Substitutions in a minibinder against a SnoaL-like domain-containing protein

Target, a SnoaL-like domain-containing protein: MTMTGLDAWYGYMKSHDLGALRELLHPDAVFESPVVHTPQRGRDITFKYLASAEKVLGGPGFKYVGEWRNATGAVLEFENEIDGIKLNGVDIITFDDSGLITHFKVMVRPLKAINLLHRLMGEQLAAMSKPS

Starting binder: HRRKLTRKERRAKLMEKARALIKNEMKEQGKKGSKKEIAAEIEAEAKQIVDFVMEGAEDDDLDRAIAIMEERLQ

Co-folded model of the target and the binder:
């Protein structure tokens, strides 16, 4: 219960397996982006956002640099550099008792990085990730 | 010389394309439900994606997103 979900999340981050990602998500999962205020509700839309984020952020420059946990979730601080723009952010993840992700919220700094992610994520969402 | 689309026209194009892509995806996945339930789900997901893409975006970014969706629908 405590952090089985977090171990599975790190397993996904190492494998880059989109099937594993989908299996981590509660059917009612909610995603909150750094771009729009309105939460994105449902496993399918949450999966699309996270799969798109994998393509945008998942290169060799990505690294987690901090981790804070409690009984139901974790805050994972990350850094990256994309197109010469340094970014720093946090993944705030909540798990249910089974270890499924129920909420995933991303915050990012600085403003230039938010704007870059907005553009790149928009392109990936428009592409509608293909299974294979 | 080419007429520029308004922001409203760009949103309408994005919604049309997103609905079509999501519908195709749900068919490929064998998504079950009544016609009404599936249509509502398509509309809600399309709105969520298009609102993200539209948020403060410049016309060039919207046009690029439209072009990506059009290519995917070919």

All structures and outcomes described here were predicted by a model, and none was measured in an experiment.

1. The first trial combined E45->A and F52->V in the binder's helix 2. E45 had formed a salt bridge with target K48 while sitting near the like-charged D44, and F52 had nestled among target S33, V35, Y49, H118, M121, G122 and L125. The variant ranked far worse than the starting binder, which remained the parent sequence. It could not be placed reliably on the target. Removing an aromatic ring from a largely hydrophobic pocket was a plausible cause, although the two substitutions were not separated.

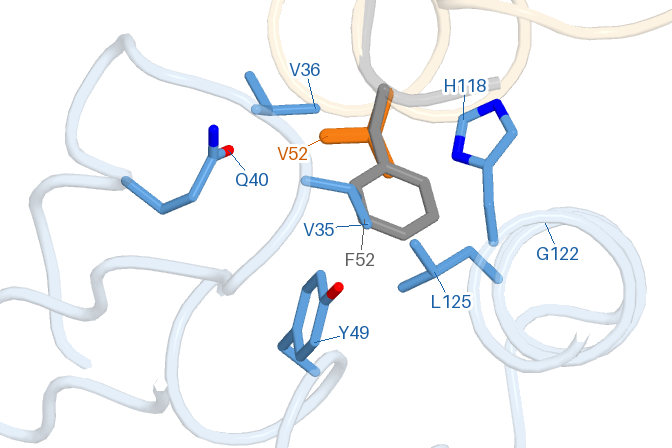
F52->V, with the old side chain in gray, the new one in orange and target residues, including V35, Y49, H118 and L125, in blue. Dashes in these pictures mark polar contacts in a single prediction; some don't hold up in repeat predictions, and the text doesn't count them.

2. N24->R changed a helix 1 residue that had no consistent contact with the target. Predicted binding stayed about the same, and the substitution was not kept. The arginine came near target K130, another positive charge, and found no favorable partner.

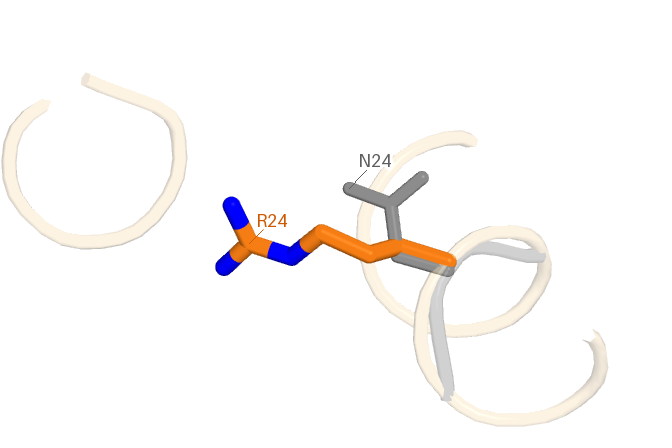
N24->R, with no target residue close enough to be drawn.

3. D61->S and E70->A were made together in helix 3, where D61 had rested against target R119 and E70 had made no lasting contact. The pair ranked about level with the parent sequence and was set aside. Neither new residue engaged the target, which suggested that the aspartate's contact with R119 was dispensable.

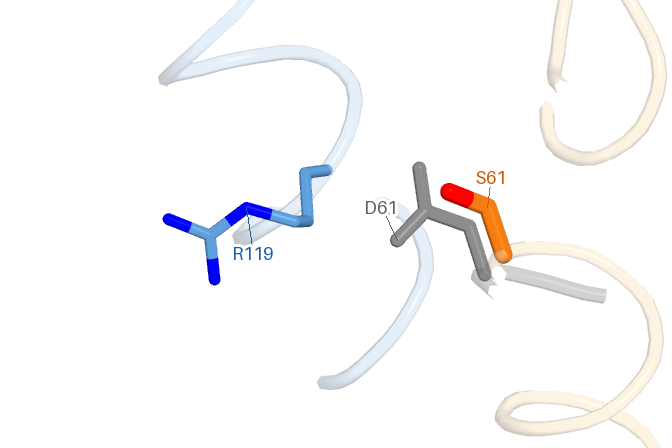
D61->S beside target R119.

4. A65->Y replaced a helix 3 alanine that had only grazed target A126. This design was predicted to bind better and became the parent sequence. The tyrosine lay against target G122 and E123 and hydrogen-bonded to the backbone of R119, while binder F52 lost its contact with G122. Glycine leaves a hollow on a helix surface, so a side chain larger than alanine probably filled space that had been empty.

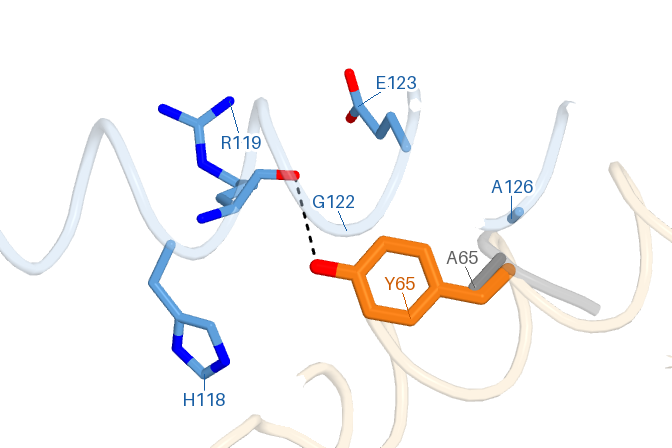
A65->Y with target H118, R119, G122, E123 and A126.

5. V53->N altered a helix 2 valine that had sat against target G122 and made a backbone hydrogen bond to H118. The result was expected to be a far weaker binder, so valine stayed. Asparagine made only glancing contact with target H118, G122, L125 and A126, and binder Y65 lost its hydrogen bond to the backbone of target R119. A polar amide likely suited this mostly nonpolar patch poorly, giving up water without gaining good partners.

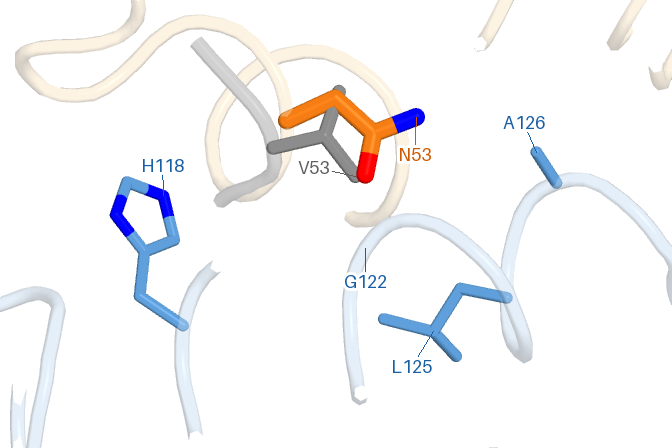
V53->N facing target H118, G122, L125 and A126.

6. N24->R was tried again, now with E45->Q. N24 had no regular target partner, while E45 still paired with target K48 close to D44. The combination ranked better, and both substitutions were carried forward. Q45 hydrogen-bonded to target K48 and leaned on I45, whereas R24 made no stable contact. Since N24->R alone had changed little in an earlier parent sequence, Q45 was the likelier contributor. It may have eased repulsion from target D44 while still holding K48, although binder E41 now sat near D44.

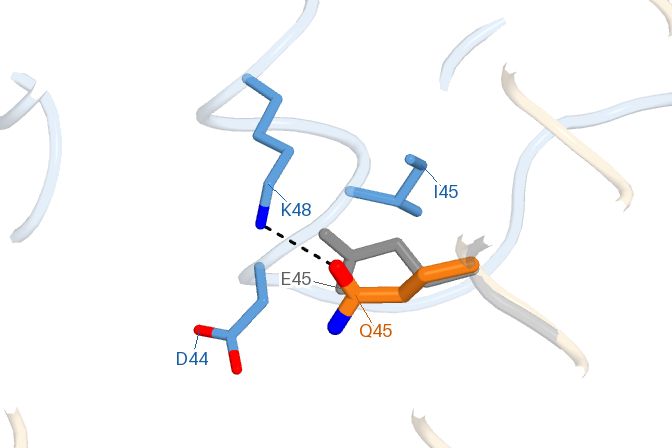
E45->Q with target D44, I45 and K48.

7. This trial paired L21->F in helix 1 with I68->R in helix 3. L21 had touched target M128, and I68 had covered target E123, A126 and A127. Predicted binding was far worse, and the pair was discarded. F21 met target S129 instead, and R68 only brushed the two alanines. Binder I22 also lost target M128, though binder Y65 gained A126. Both substitutions disturbed nonpolar contacts, so either could have been responsible.

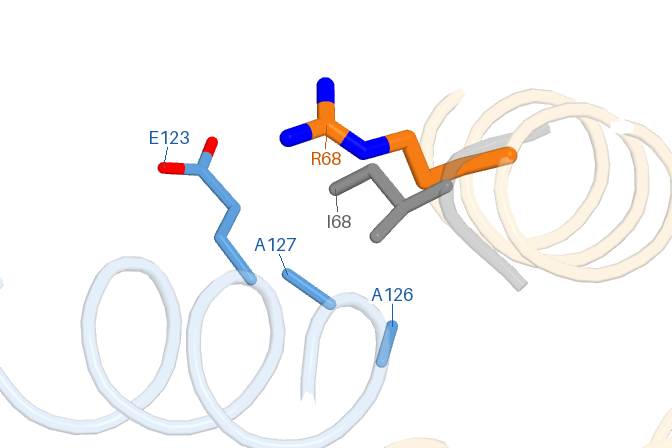
I68->R with target E123, A126 and A127.

8. A57->S added a hydroxyl in the loop between binder helices 2 and 3, where alanine had lightly touched target H118. It was expected neither to help nor to hurt and was not adopted. Serine stayed just as marginal to H118. Binder Y65 lost its hydrogen bond to the backbone of target R119, a hint that this bond contributed little.

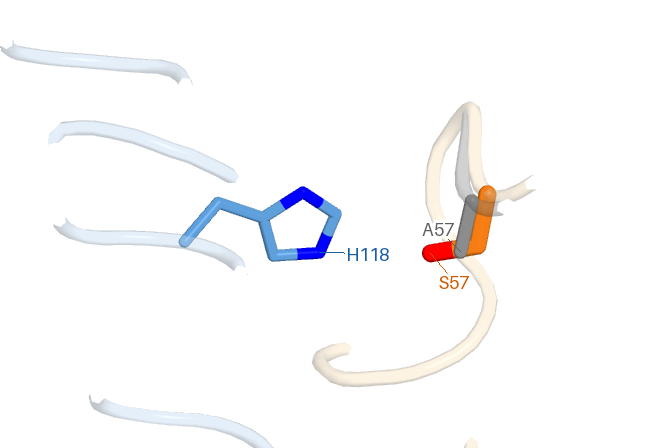
A57->S next to target H118.

9. D51->V in helix 2 and D61->Q in helix 3 replaced aspartates that had been in faint contact with target V36 and R119, respectively. The variant ranked worse, leaving the parent sequence unchanged. The new side chains touched the same partners just as faintly. Binder Y65 gained contact with target A126, and binder R64 was no longer near the like-charged target R119. These contacts did not explain the decline.

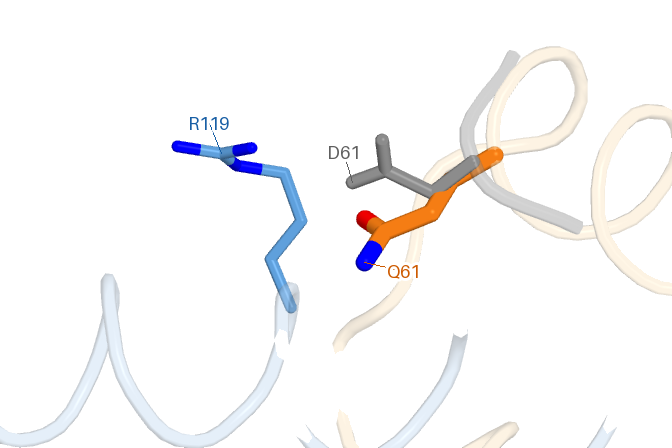
D61->Q beside target R119.

10. R72->F changed a helix 3 arginine that had lain against target A127 and hydrogen-bonded to its backbone. The substitution was expected to hurt and was dropped. Phenylalanine kept the contact with A127 but had no side-chain donor for the hydrogen bond. The exposed backbone at the end of this target helix seemed to call for a polar partner.

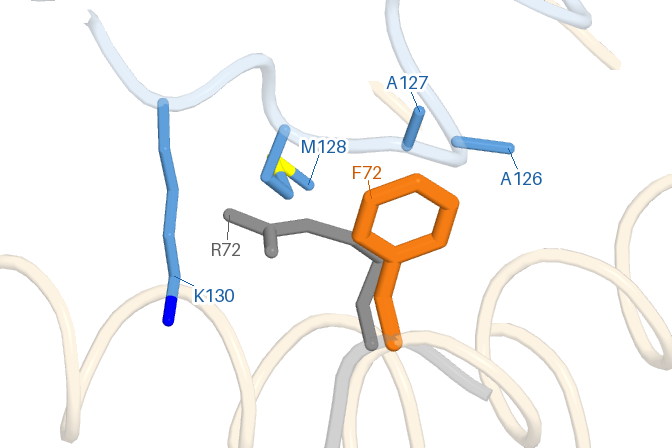
R72->F with target A126, A127, M128 and K130.

11. Q29->Y was made in helix 1, at a position that had only just reached target R22. The ranking hardly moved, and glutamine was retained. Tyrosine can stack against arginine, but here it engaged R22 no more closely, so the position appeared to be peripheral.

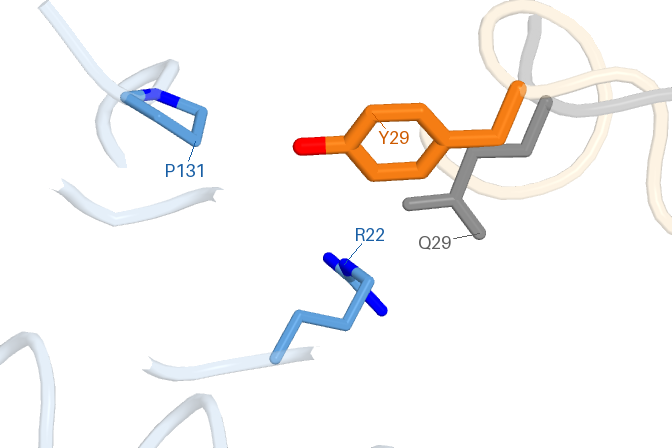
Q29->Y with target R22 and P131.

12. V53->M returned to the helix 2 valine opposite target G122. The design was expected to be a stronger binder and took over as the parent sequence. Methionine kept that contact and extended to target L125 and A126, while binder R64 settled against target E123. Set beside the asparagine of trial 5, this suggested that the patch favored a nonpolar side chain and had room for a longer, more flexible one than valine.

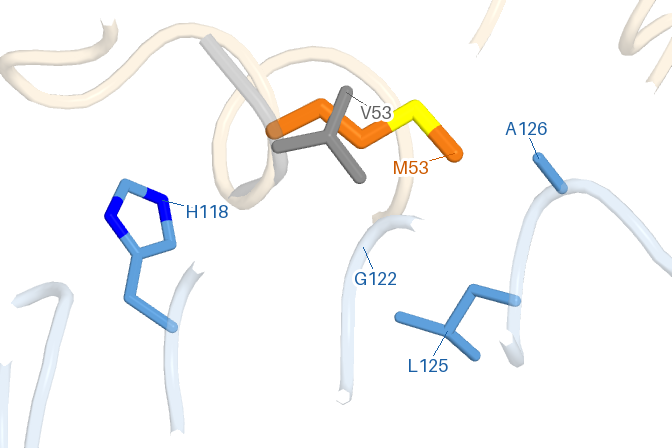
V53->M facing target H118, G122, L125 and A126.

13. L21->Y replaced the helix 1 leucine that had rested on target M128. This variant was predicted to bind worse, and leucine stayed. Like phenylalanine in trial 7, tyrosine contacted target S129 instead. Binder I22 again lost its contact with target M128, and binder R72 lost its hydrogen bond to that residue's backbone. An aromatic ring here probably crowded the target loop out of its earlier fit.

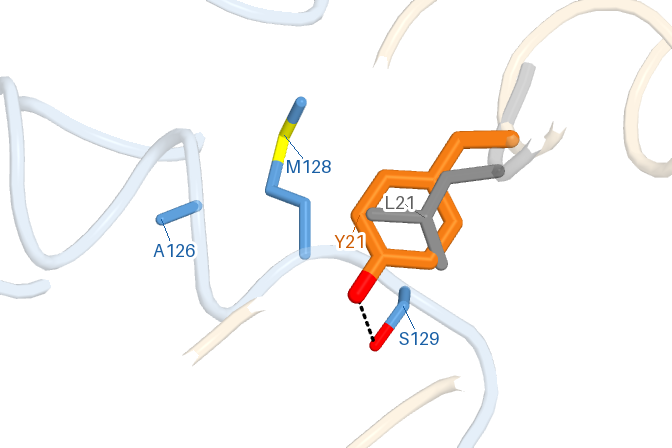
L21->Y with target A126, M128 and S129.

14. D61->Q and R72->N were combined in helix 3. D61 had leaned on target R119, and R72 had touched target A127 and hydrogen-bonded to the backbone of A127 and M128. The pair ranked better and entered the parent sequence. Q61 stayed against target R119, while N72 bonded to the backbone of target A126, A127 and M128 and touched K130. Binder R24 and E25 gained hydrogen bonds to target S129, and R24 also reached P131. The short, neutral amide at 72 may have capped the target helix and let the following loop draw closer, but neither substitution was tested alone.

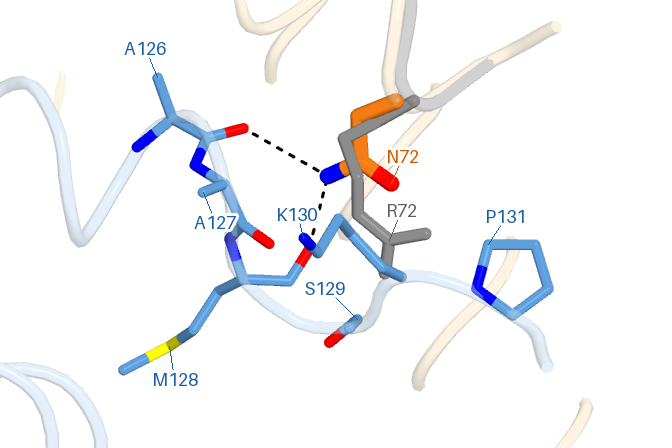
R72->N with the target stretch from A126 to P131.

15. R64->K exchanged a helix 3 arginine that had lain against target E123 in a salt bridge. Predicted binding was essentially unchanged, and arginine was kept. Lysine only skimmed E123, so the salt bridge was probably worth little, as is common for ion pairs exposed to water.

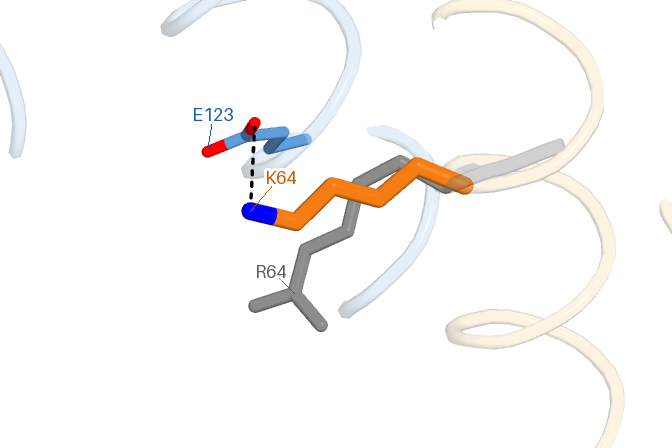
R64->K opposite target E123.

16. K31->R and I68->V came together. K31, in the loop after helix 1, had formed a salt bridge with target D44, and I68 had contacted target E123, A126 and A127. The variant ranked about the same and was not taken forward. R31 preserved the salt bridge, and V68 held both alanines while losing E123. Keeping the charge at one site and the nonpolar character at the other apparently sufficed.

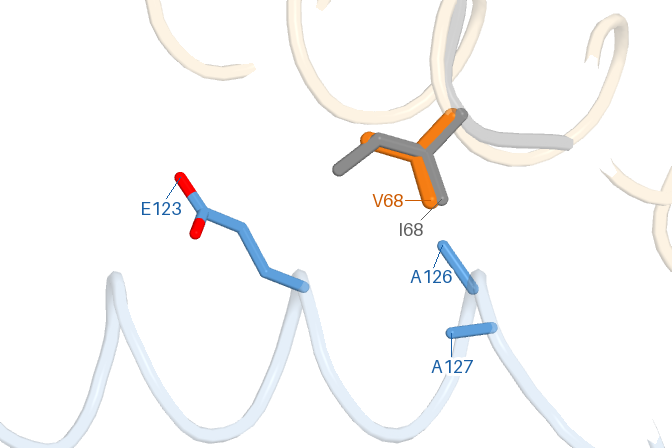
I68->V with target E123, A126 and A127.

17. F52->V was now made alone, removing a ring that had been surrounded by target S33, V35, Y49, H118, M121 and L125. The design was predicted to bind far worse and was rejected. Of those partners valine kept only Y49, and it otherwise touched target V36 and Q40. Nearby contacts shifted too, with binder Q48 losing target Q40 and binder I49 trading target L125 for K48 and M128. Valine was presumably too small to fill the pocket, which could also account for trial 1.

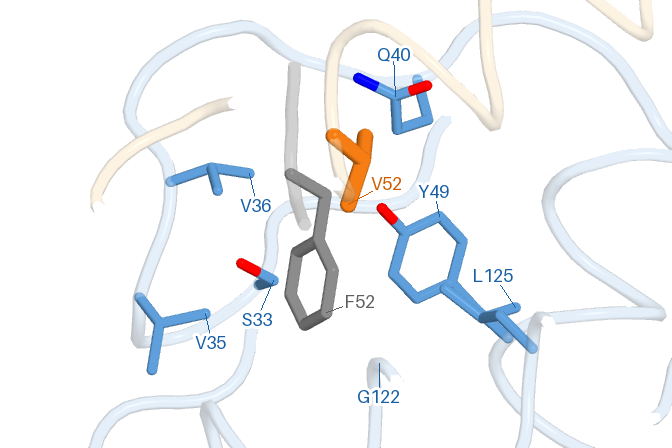
F52->V among target residues including S33, V35, V36, Q40, Y49 and L125.

18. Y65->T replaced the helix 3 tyrosine that had covered target G122 and E123 and hydrogen-bonded to the backbone of H118 and R119. It ranked on a par with the parent sequence, which kept its tyrosine. Threonine made only slight contact with target G122 and A126, so the contacts did not explain why so little changed. Binder M53, absent in trial 4, may by then have filled enough of this surface to make the ring optional.

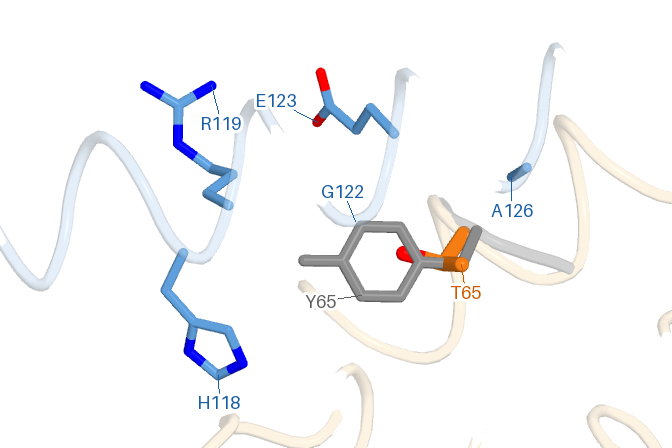
Y65->T with target H118, R119, G122, E123 and A126.

19. I49->Y changed a helix 2 isoleucine that had sat against target I45 and L125. The substitution was expected to hurt greatly and was not kept. The new tyrosine touched target I45, K48, Y49, L125 and M128 and hydrogen-bonded to K48, so lost contacts were not the explanation. One possibility was that the bulky ring, with its polar hydroxyl, strained a site that isoleucine already fitted.

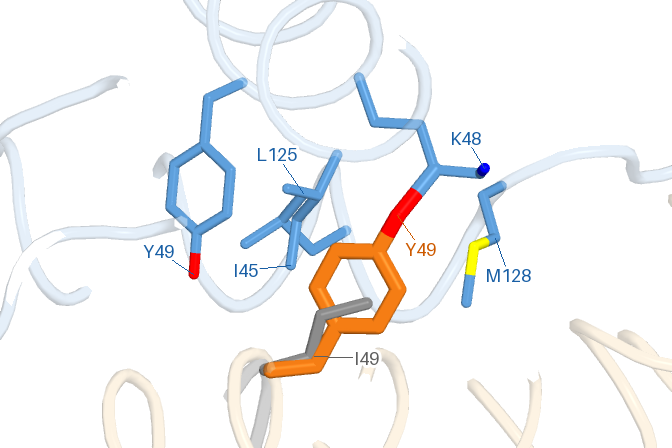
Binder I49->Y with target I45, K48, Y49, L125 and M128.

The best design overall came from trial 14. It carried N24->R, E45->Q, V53->M, D61->Q, A65->Y and R72->N, ranked far better than the starting binder and had a confidently predicted interface.

Final binder: HRRKLTRKERRAKLMEKARALIKREMKEQGKKGSKKEIAAEIEAQAKQIVDFMMEGAEDDQLDRYIAIMEENLQ

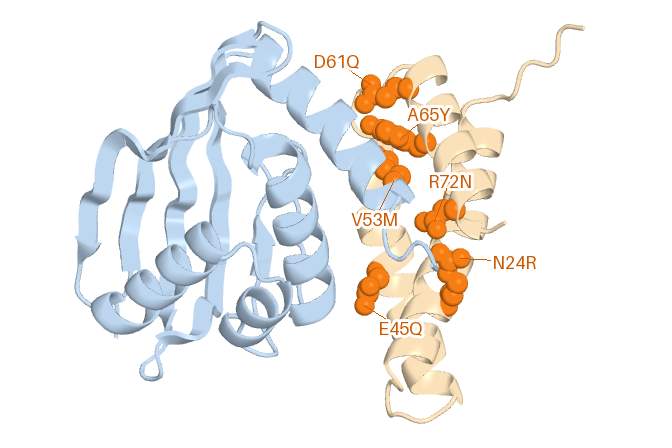
The whole final complex, with the target in pale blue, the binder in pale orange and side chains that differ from the start as orange spheres.

Against this target, the predictions favored a hydrophobic center on binder helix 2. That meant phenylalanine at 52 in the pocket lined by target V35, Y49, M121 and L125, isoleucine at 49 against target I45 and L125, and a long nonpolar side chain such as methionine at 53 across target G122, L125 and A126. On helix 3, the better designs kept a branched aliphatic residue at 68 over target A126 and A127. Tyrosine at binder position 65 outranked alanine, although threonine later served about as well.

Around that center, the predictions favored designs with neutral amides: glutamine at binder position 45, near the opposite charges of target D44 and K48, and asparagine at 72, facing the target backbone from A126 to M128. Each arrived with a second substitution, so its own share remained an inference. The changes tried alone at binder positions 24, 29, 57 and 64 made little difference. What the predictions disfavored in the binder was shrinking 52 to valine, putting a polar amide at 53, and introducing aromatic rings at 21, 49 or 72, even where the ring touched more of the target.